Student: The target is a methyltransferase domain-containing protein from Stigmatella, possibly just one domain of it.

Target sequence: MDIQPGDRVLEIGCGAGIAAGLVAEKLQTGSLTAIDRSAPMVQKASARNRSSIEDGRAVFLAVPIEKMQSGAKPYDKAFAFNVSLFWGEPSRALRTLSALLKPDGRLYVFHQPPSEAKTRPIAEATRRLLEAQGYAVQETRYQPMKPATVSCVLARPAR

Starting minibinder: VPPRNPRAARRARRRLNELDALLNEIVQVWAIDGTGDPAASRRMDRLGDRAQRVKEEIERIEA

Predicted structure:
Amino acid sequence: MDIQPGDRVLEIGCGAGIAAGLVAEKLQTGSLTAIDRSAPMVQKASARNRSSIEDGRAVFLAVPIEKMQSGAKPYDKAFAFNVSLFWGEPSRALRTLSALLKPDGRLYVFHQPPSEAKTRPIAEATRRLLEAQGYAVQETRYQPMKPATVSCVLARPAR
Amino acid sequence: VPPRNPRAARRARRRLNELDALLNEIVQVWAIDGTGDPAASRRMDRLGDRAQRVKEEIERIEA
């Protein structure tokens, strides 16, 4: 999405840190906090992004979203890619996330399933889940892509 | 119906893991760099072509 150099950004489910690296390249005064429940994945992500960590642009934490603690500064943007954590215990995860975002903050949930037929059902399920938890879904974007269309559900936090 | 050939099952699993990694990278590049950046667009095209070939190989294994 439109990452600004001063944004405070949260990545949920950072994996091996590929997206975190792309975000950190756009940051100057801003910062990225990237979390994953898997400590081995956080170790990989940290190794990939050592320079951004040393520069103070990125922090990696081995923590699930529902155990994140509110800091003094809320986030401008939060994003997740192909993350199934919303299917298990979504109310706790999404409540915690709502408290971490600014009131005018934005949540971006991205998917690219392996088949075209799944793109719209997954995006629709994501939208319904977010709305059921009080988020205001602003937009659902689709981008034609090989091998299947990608989607982004954009929402504002529950208030 | 599960595959009856263990070698075919191992090949299919490896290709599924590769497809998953490719799909994740494509959507991540799109989300952060967008479609307006020519370098990002070329990267997504290369990854998409490769993902399509891997998907076709999986279909052949399962045929």

All structures and binding effects here are computed rather than measured.

In the first trial, is L23Q/A31G/T35L predicted to bind better, worse or the same as the starting design?

Tutor: Worse. In the binder's first helix, L23 lies against the target's Q112, P114 and P147, while Q23 keeps only P147. G31 retains a backbone hydrogen bond to the target's M1 but loses alanine's contact with F81 and F110. In the binder's loop, L35 only grazes the target's Q143. Thinner packing probably explains the drop, so the start remains the working design.

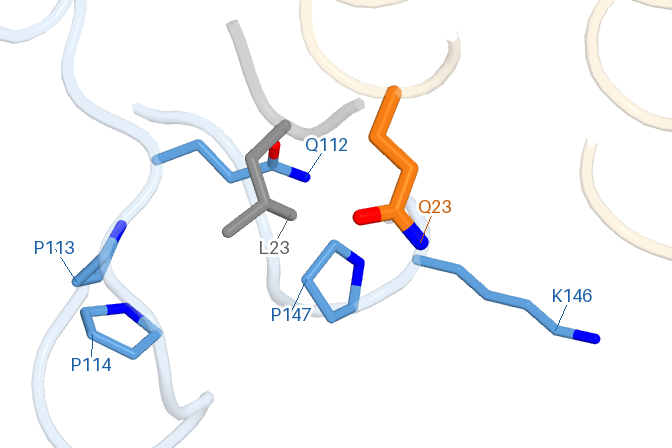
L23Q near the target's Q112, P114 and P147, with the old side chain gray, the new one orange and target residues blue. These views use one predicted model apiece and draw its polar contacts as dashes; the text counts only contacts that most of the models share.

Student: Could A31K/I32M/M44R weaken the interaction?

Tutor: Yes, it likely weakens it greatly, and no reliable bound structure emerges. The binder's A31 sits against the target's F81 and F110, I32 against L22, V23 and K26, and M44, in the second helix, against M145. Putting charges at two greasy contacts may be costly. The swaps are dropped.

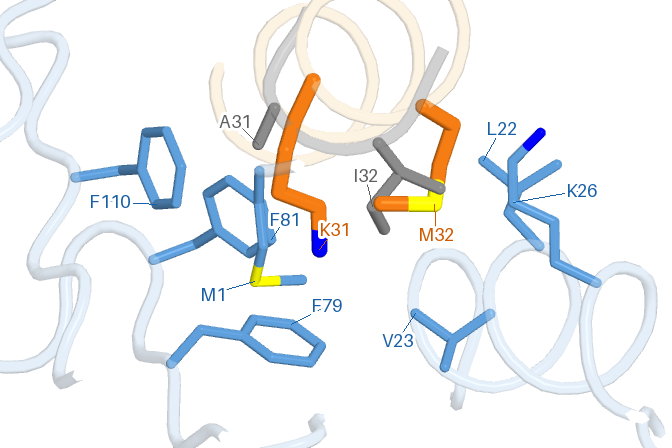
I32M and A31K near the target's L22, V23, K26, F81 and F110.

Student: Does L23Q/D33V/M44I retain, exceed or fall short of the working design's predicted binding?

Tutor: It exceeds it, and all three swaps carry forward. This time Q23 hydrogen-bonds to the target's Q112 and to the backbone of Q112 and P113, which leucine's side chain cannot do. V33 trades a salt bridge with the target's K26 for nonpolar contact with L22, and I44 keeps the contact with M145. The new hydrogen bonds plausibly help, though glutamine's different behavior in the first trial suggests they depend on the other residues present.

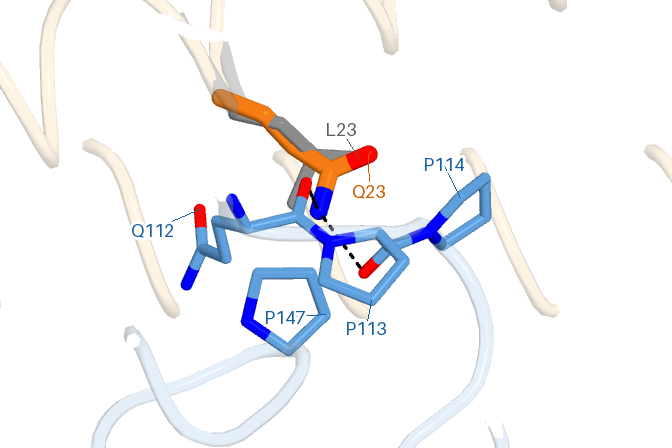
L23Q beside the target's Q112, P113, P114 and P147.

Student: Is L19K/A31F/D49N expected to be better, worse or the same?

Tutor: About the same, so the working design stays. F31 keeps alanine's contacts and also reaches the target's Q143 and V150. However, K19 loses leucine's contact with the target's P114, N49 loses the salt bridge to K146, and the binder's Q23 lets go of the target's backbone. Gains and losses may cancel.

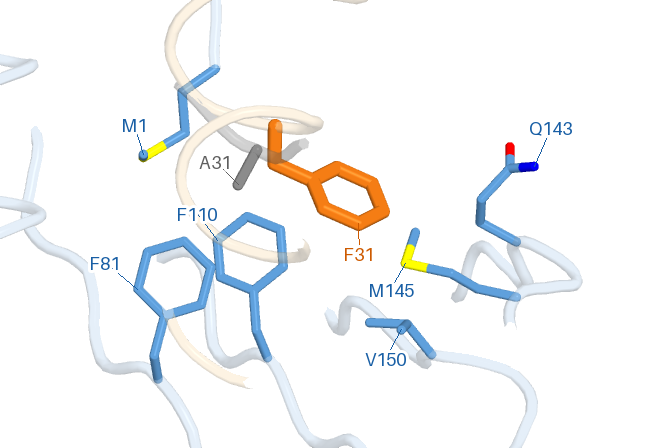
A31F among the target's F81, F110, Q143 and V150.

Student: Might N24H/I26T/V27I weaken the interaction?

Tutor: Yes, the predicted loss is large, so these are discarded. The binder's N24 hydrogen-bonds to the target's N82, whereas H24 merely rests against N82 and F81. T26 still meets the target's M145, but I27, though larger than valine, loses F110. The binder's Q23 also gives up a hydrogen bond to Q112. I suspect the polar contacts are missed and position 27 has little spare room.

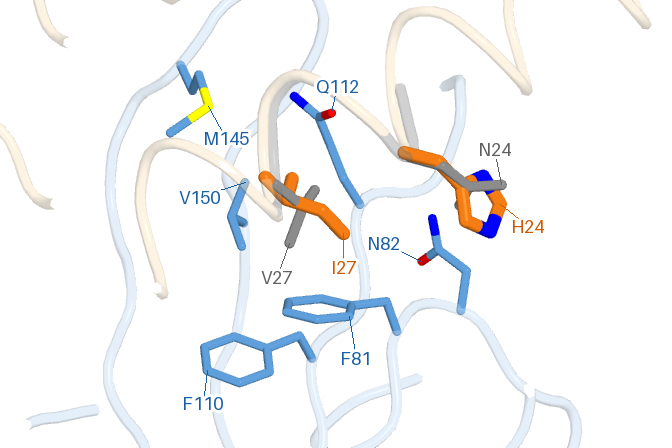
V27I and N24H near the target's F81, N82, F110 and Q112.

Student: Does L19H/Q23K retain, exceed or fall short of the working design in the predictions?

Tutor: It falls far short, with no dependable placement on the target, and is set aside. The binder's L19 offers a nonpolar surface to the target's P114, and histidine is more polar. Lysine can donate hydrogen bonds but cannot accept them as glutamine's amide does, so it may suit the target's Q112 and P113 poorly.

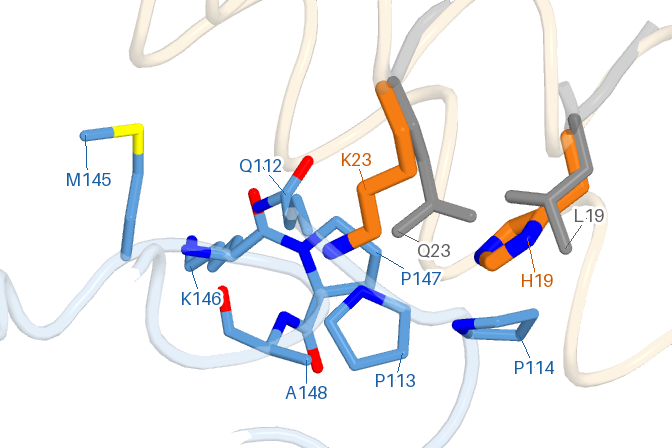
Q23K and L19H, laid onto the earlier design's pose, near the target's Q112, P113 and P114.

Student: Does Q23V/W30Y/A31Y come out better, worse or the same?

Tutor: Far worse in the prediction, with the binding position uncertain, so nothing is kept. Valine cannot make Q23's side-chain hydrogen bonds. The binder's W30 spreads across the target's F110, Q143, M145 and V150, which the smaller tyrosine may cover less well. Bulk alone is a doubtful reason to blame Y31, since phenylalanine fitted there.

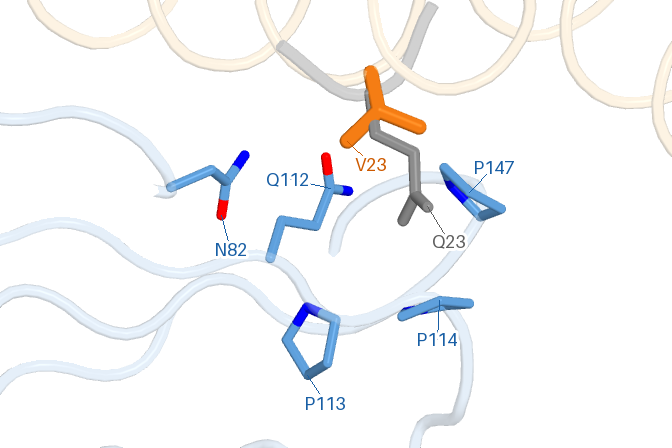
Q23V beside the target's Q112, P113 and P147.

Student: Could L16Y/V27T/T35L weaken binding?

Tutor: Unlikely; it is predicted to strengthen it, and this becomes the working design. T27, similar in shape to valine, stays against the target's F81 and F110 but leaves Q112 and V150. L35 settles against the target's Q143, which T35 no longer reliably reaches. The binder's W30 regains contact with C152, and its K55 adds P147. Neither residue at position 16 engages the target consistently. The added packing may help, but no one swap can take the credit.

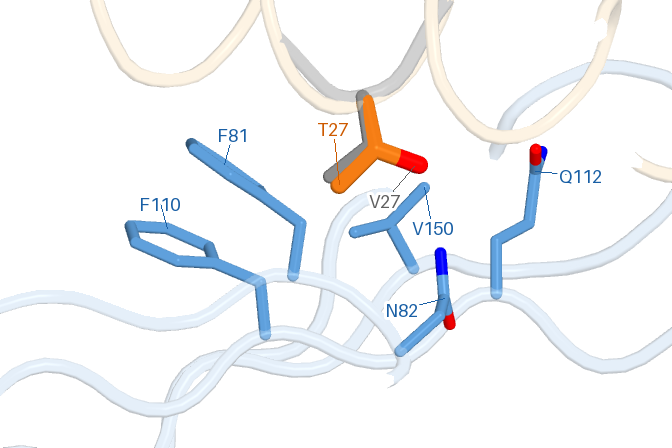
V27T among the target's F81, F110, Q112 and V150.

Student: Does Q23L/T27A retain, exceed or fall short of that design's modelled binding?

Tutor: It falls short, so Q23 and T27 stay. L23 lies against the target's Q112, P114 and P147 but forfeits glutamine's hydrogen bonds. The smaller A27 touches the target's F81 and V150 and loses F110. Extra nonpolar contact at 23 apparently does not make up for these losses.

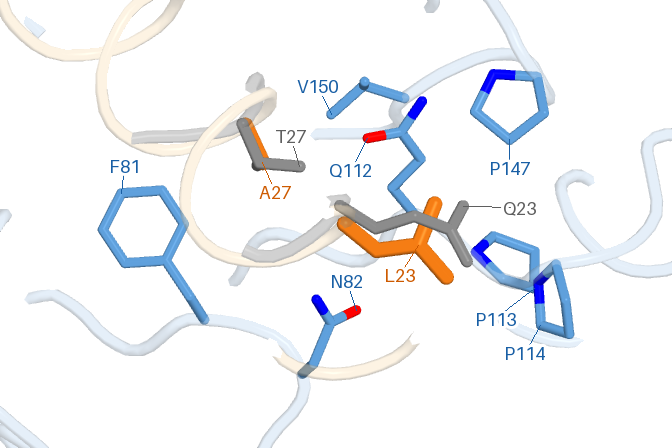
Q23L and T27A near the target's F81, Q112, P114, P147 and V150.

Student: Is T27N/A51E predicted to be better, worse or the same?

Tutor: Far worse, without a convincing complex, and both swaps are dropped. Asparagine lacks the methyl group that T27 can offer the target's F81 and F110. In the binder's second helix, A51 nestles against the target's P147, where a longer, charged glutamate may fit badly. Either could be responsible.

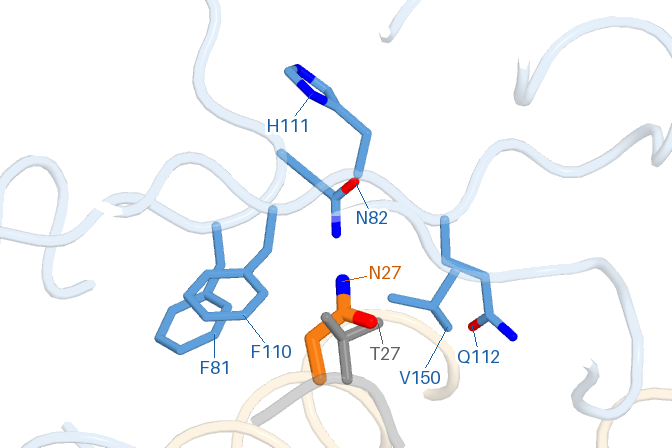
T27N, laid onto the earlier design's pose, near the target's F81, N82 and F110.

Student: Could A31L/L35F/Q52L weaken the interaction?

Tutor: Yes, it likely weakens it severely, leaving no trustworthy arrangement, so the working design stands. The swaps enlarge the binder's side chains facing the target's F81 and F110 at 31 and Q143 at 35, and remove an amide that just brushes P147 at 52. Crowding is possible, but the old contacts do not settle the cause.

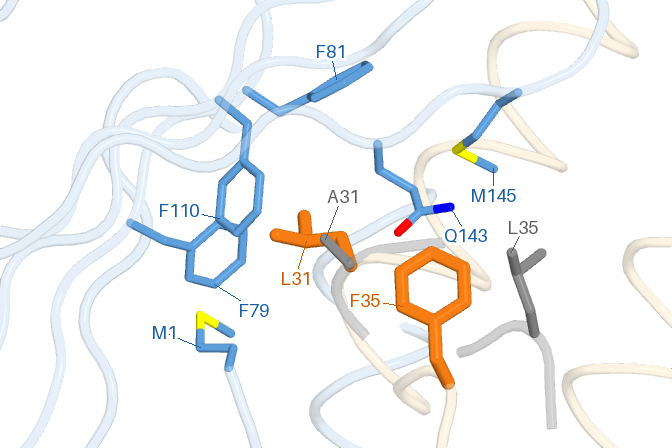
A31L and L35F near the target's F81, F110 and Q143.

Student: Does A21E/A31G retain, exceed or fall short of the working design's computed binding?

Tutor: It exceeds it, and both swaps carry forward. Position 21 makes no lasting target contact before or after, and G31 only skims the target's M1, F81 and F110, losing the backbone hydrogen bond to M1. The gains lie elsewhere: the binder's T27 hydrogen-bonds to N82, L19 meets P114, and W30 reaches S151. Removing the methyl group may let the helix settle differently, but G31 also appears in the weaker first trial, and E21 could contribute.

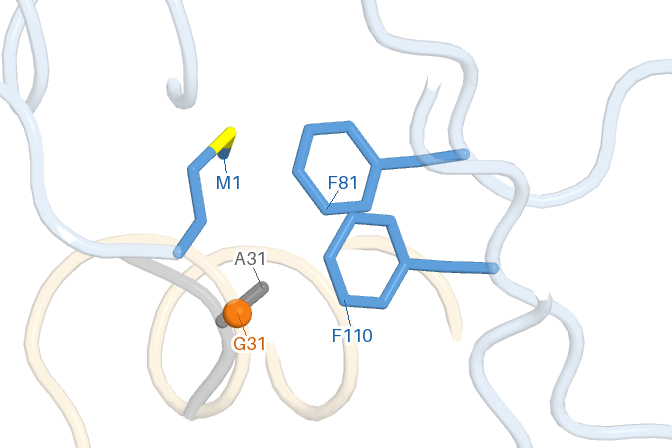
A31G beside the target's M1, F81 and F110.

Student: Is E18S/Q23L/G48Y expected to bind better, worse or the same?

Tutor: Far worse, with no clear binding mode, and it is not kept. The binder's E18 has no regular target partner, but L23 again removes the amide that bonds to the target's Q112 and P113. G48 lies just within reach of the target's K146, so a tyrosine ring might collide with that loop.

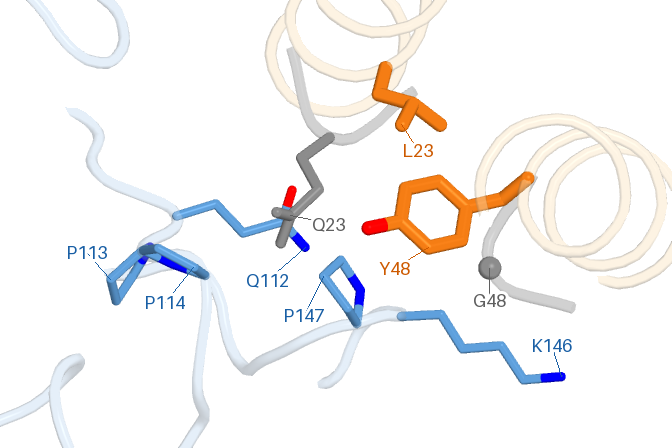
Q23L and G48Y near the target's Q112, P113, K146 and P147.

Student: Might Q23N/I26L/L35Q weaken binding?

Tutor: Yes, sharply according to the prediction, which cannot place the binder reliably. Asparagine keeps the amide at 23 but may be too short to reach the target's Q112 and P113. L26 reshapes the side chain facing the target's M145, and Q35 puts a polar group where leucine rests on Q143. All three are discarded.

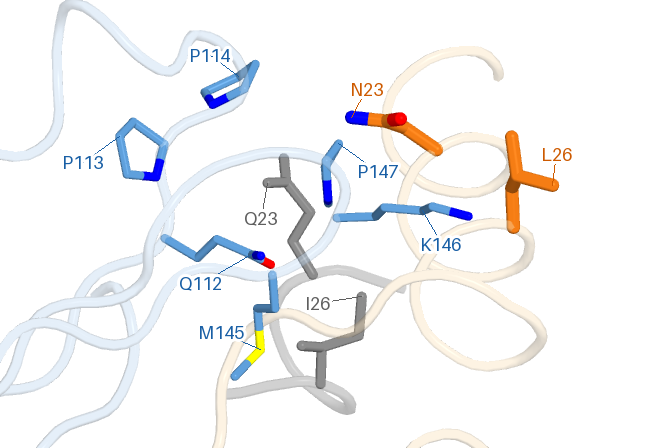
Q23N and I26L, laid onto the earlier design's pose, near the target's Q112, P113 and M145.

Student: Does G31K/A51Y/K55R retain, exceed or fall short of the working design?

Tutor: It is predicted to fall far short, with no credible complex, so nothing changes. K31 brings a charge toward the target's F81 and F110, and Y51 puts a large ring where alanine meets P147. R55 keeps the positive charge but alters the group that hydrogen-bonds to the backbone of the target's P114. Any of these could disturb the fit.

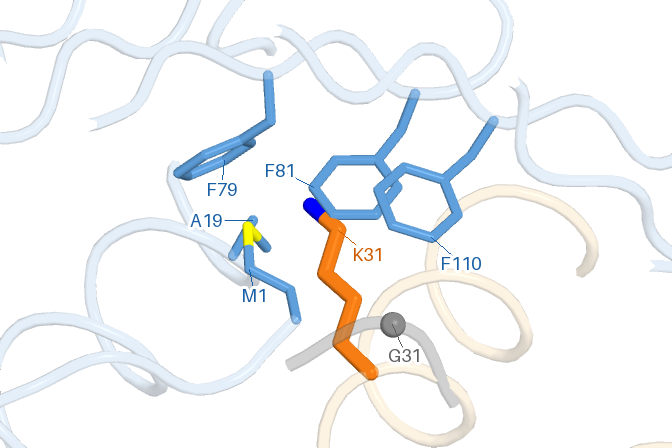
G31K, laid onto the earlier design's pose, near the target's M1, F81 and F110.

Student: Is N24L/A51V predicted to be better, worse or the same?

Tutor: Far worse, again with no well-defined bound structure, so it is dropped. Leucine cannot replace N24's hydrogen bond to the target's N82, and even valine may be too bulky against P147. Their effects cannot be separated.

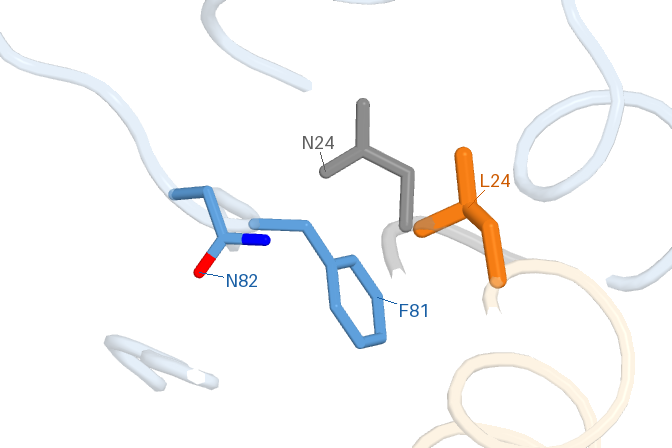
N24L beside the target's F81 and N82.

Student: Which design is best overall?

Tutor: The one carrying L16Y/A21E/L23Q/V27T/A31G/D33V/T35L/M44I. It is predicted to bind far better than the start, with a confidently modelled interface.

Final sequence: VPPRNPRAARRARRRYNELDELQNEITQVWGIVGLGDPAASRRIDRLGDRAQRVKEEIERIEA

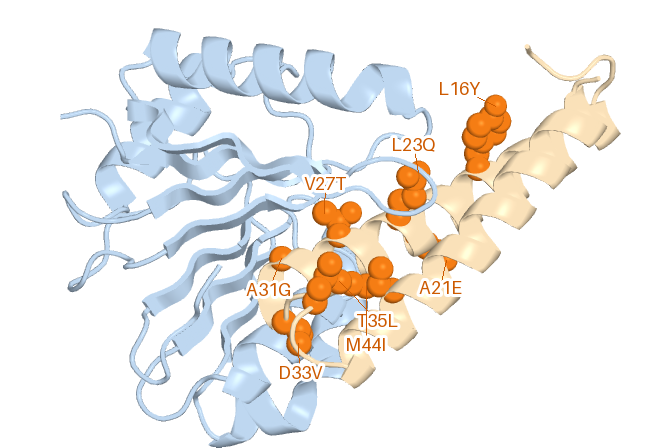
The final complex, with the target pale blue, the binder pale orange and side chains that differ from the start as orange spheres.

Student: What does this target want from a binder?

Tutor: The predictions favor a first helix combining nonpolar packing with well-placed hydrogen bonds, though every swap comes with others, so individual preferences are inferences.

On the binder, they favor glutamine at 23 for the target's Q112 and P113, asparagine at 24 for N82, and a compact threonine at 27, touching F81 and F110 while bonding to N82. W30 provides broad cover over F110, Q143, M145 and V150 through C152. Around it, nonpolar side chains suit the target: I26 and I44 at M145, I32 and V33 around L22, L35 at Q143 and L19 at P114. Glycine works at 31 in this setting, though alanine and phenylalanine also fit.

The binder's second helix holds the target's loops, with D49 paired to K146, a small A51 against P147 and K55 bonded to the backbone of P114. The predictions argue against replacing Q23, N24 or W30, enlarging positions 48 or 51, and pointing lysine at the target's F81 and F110.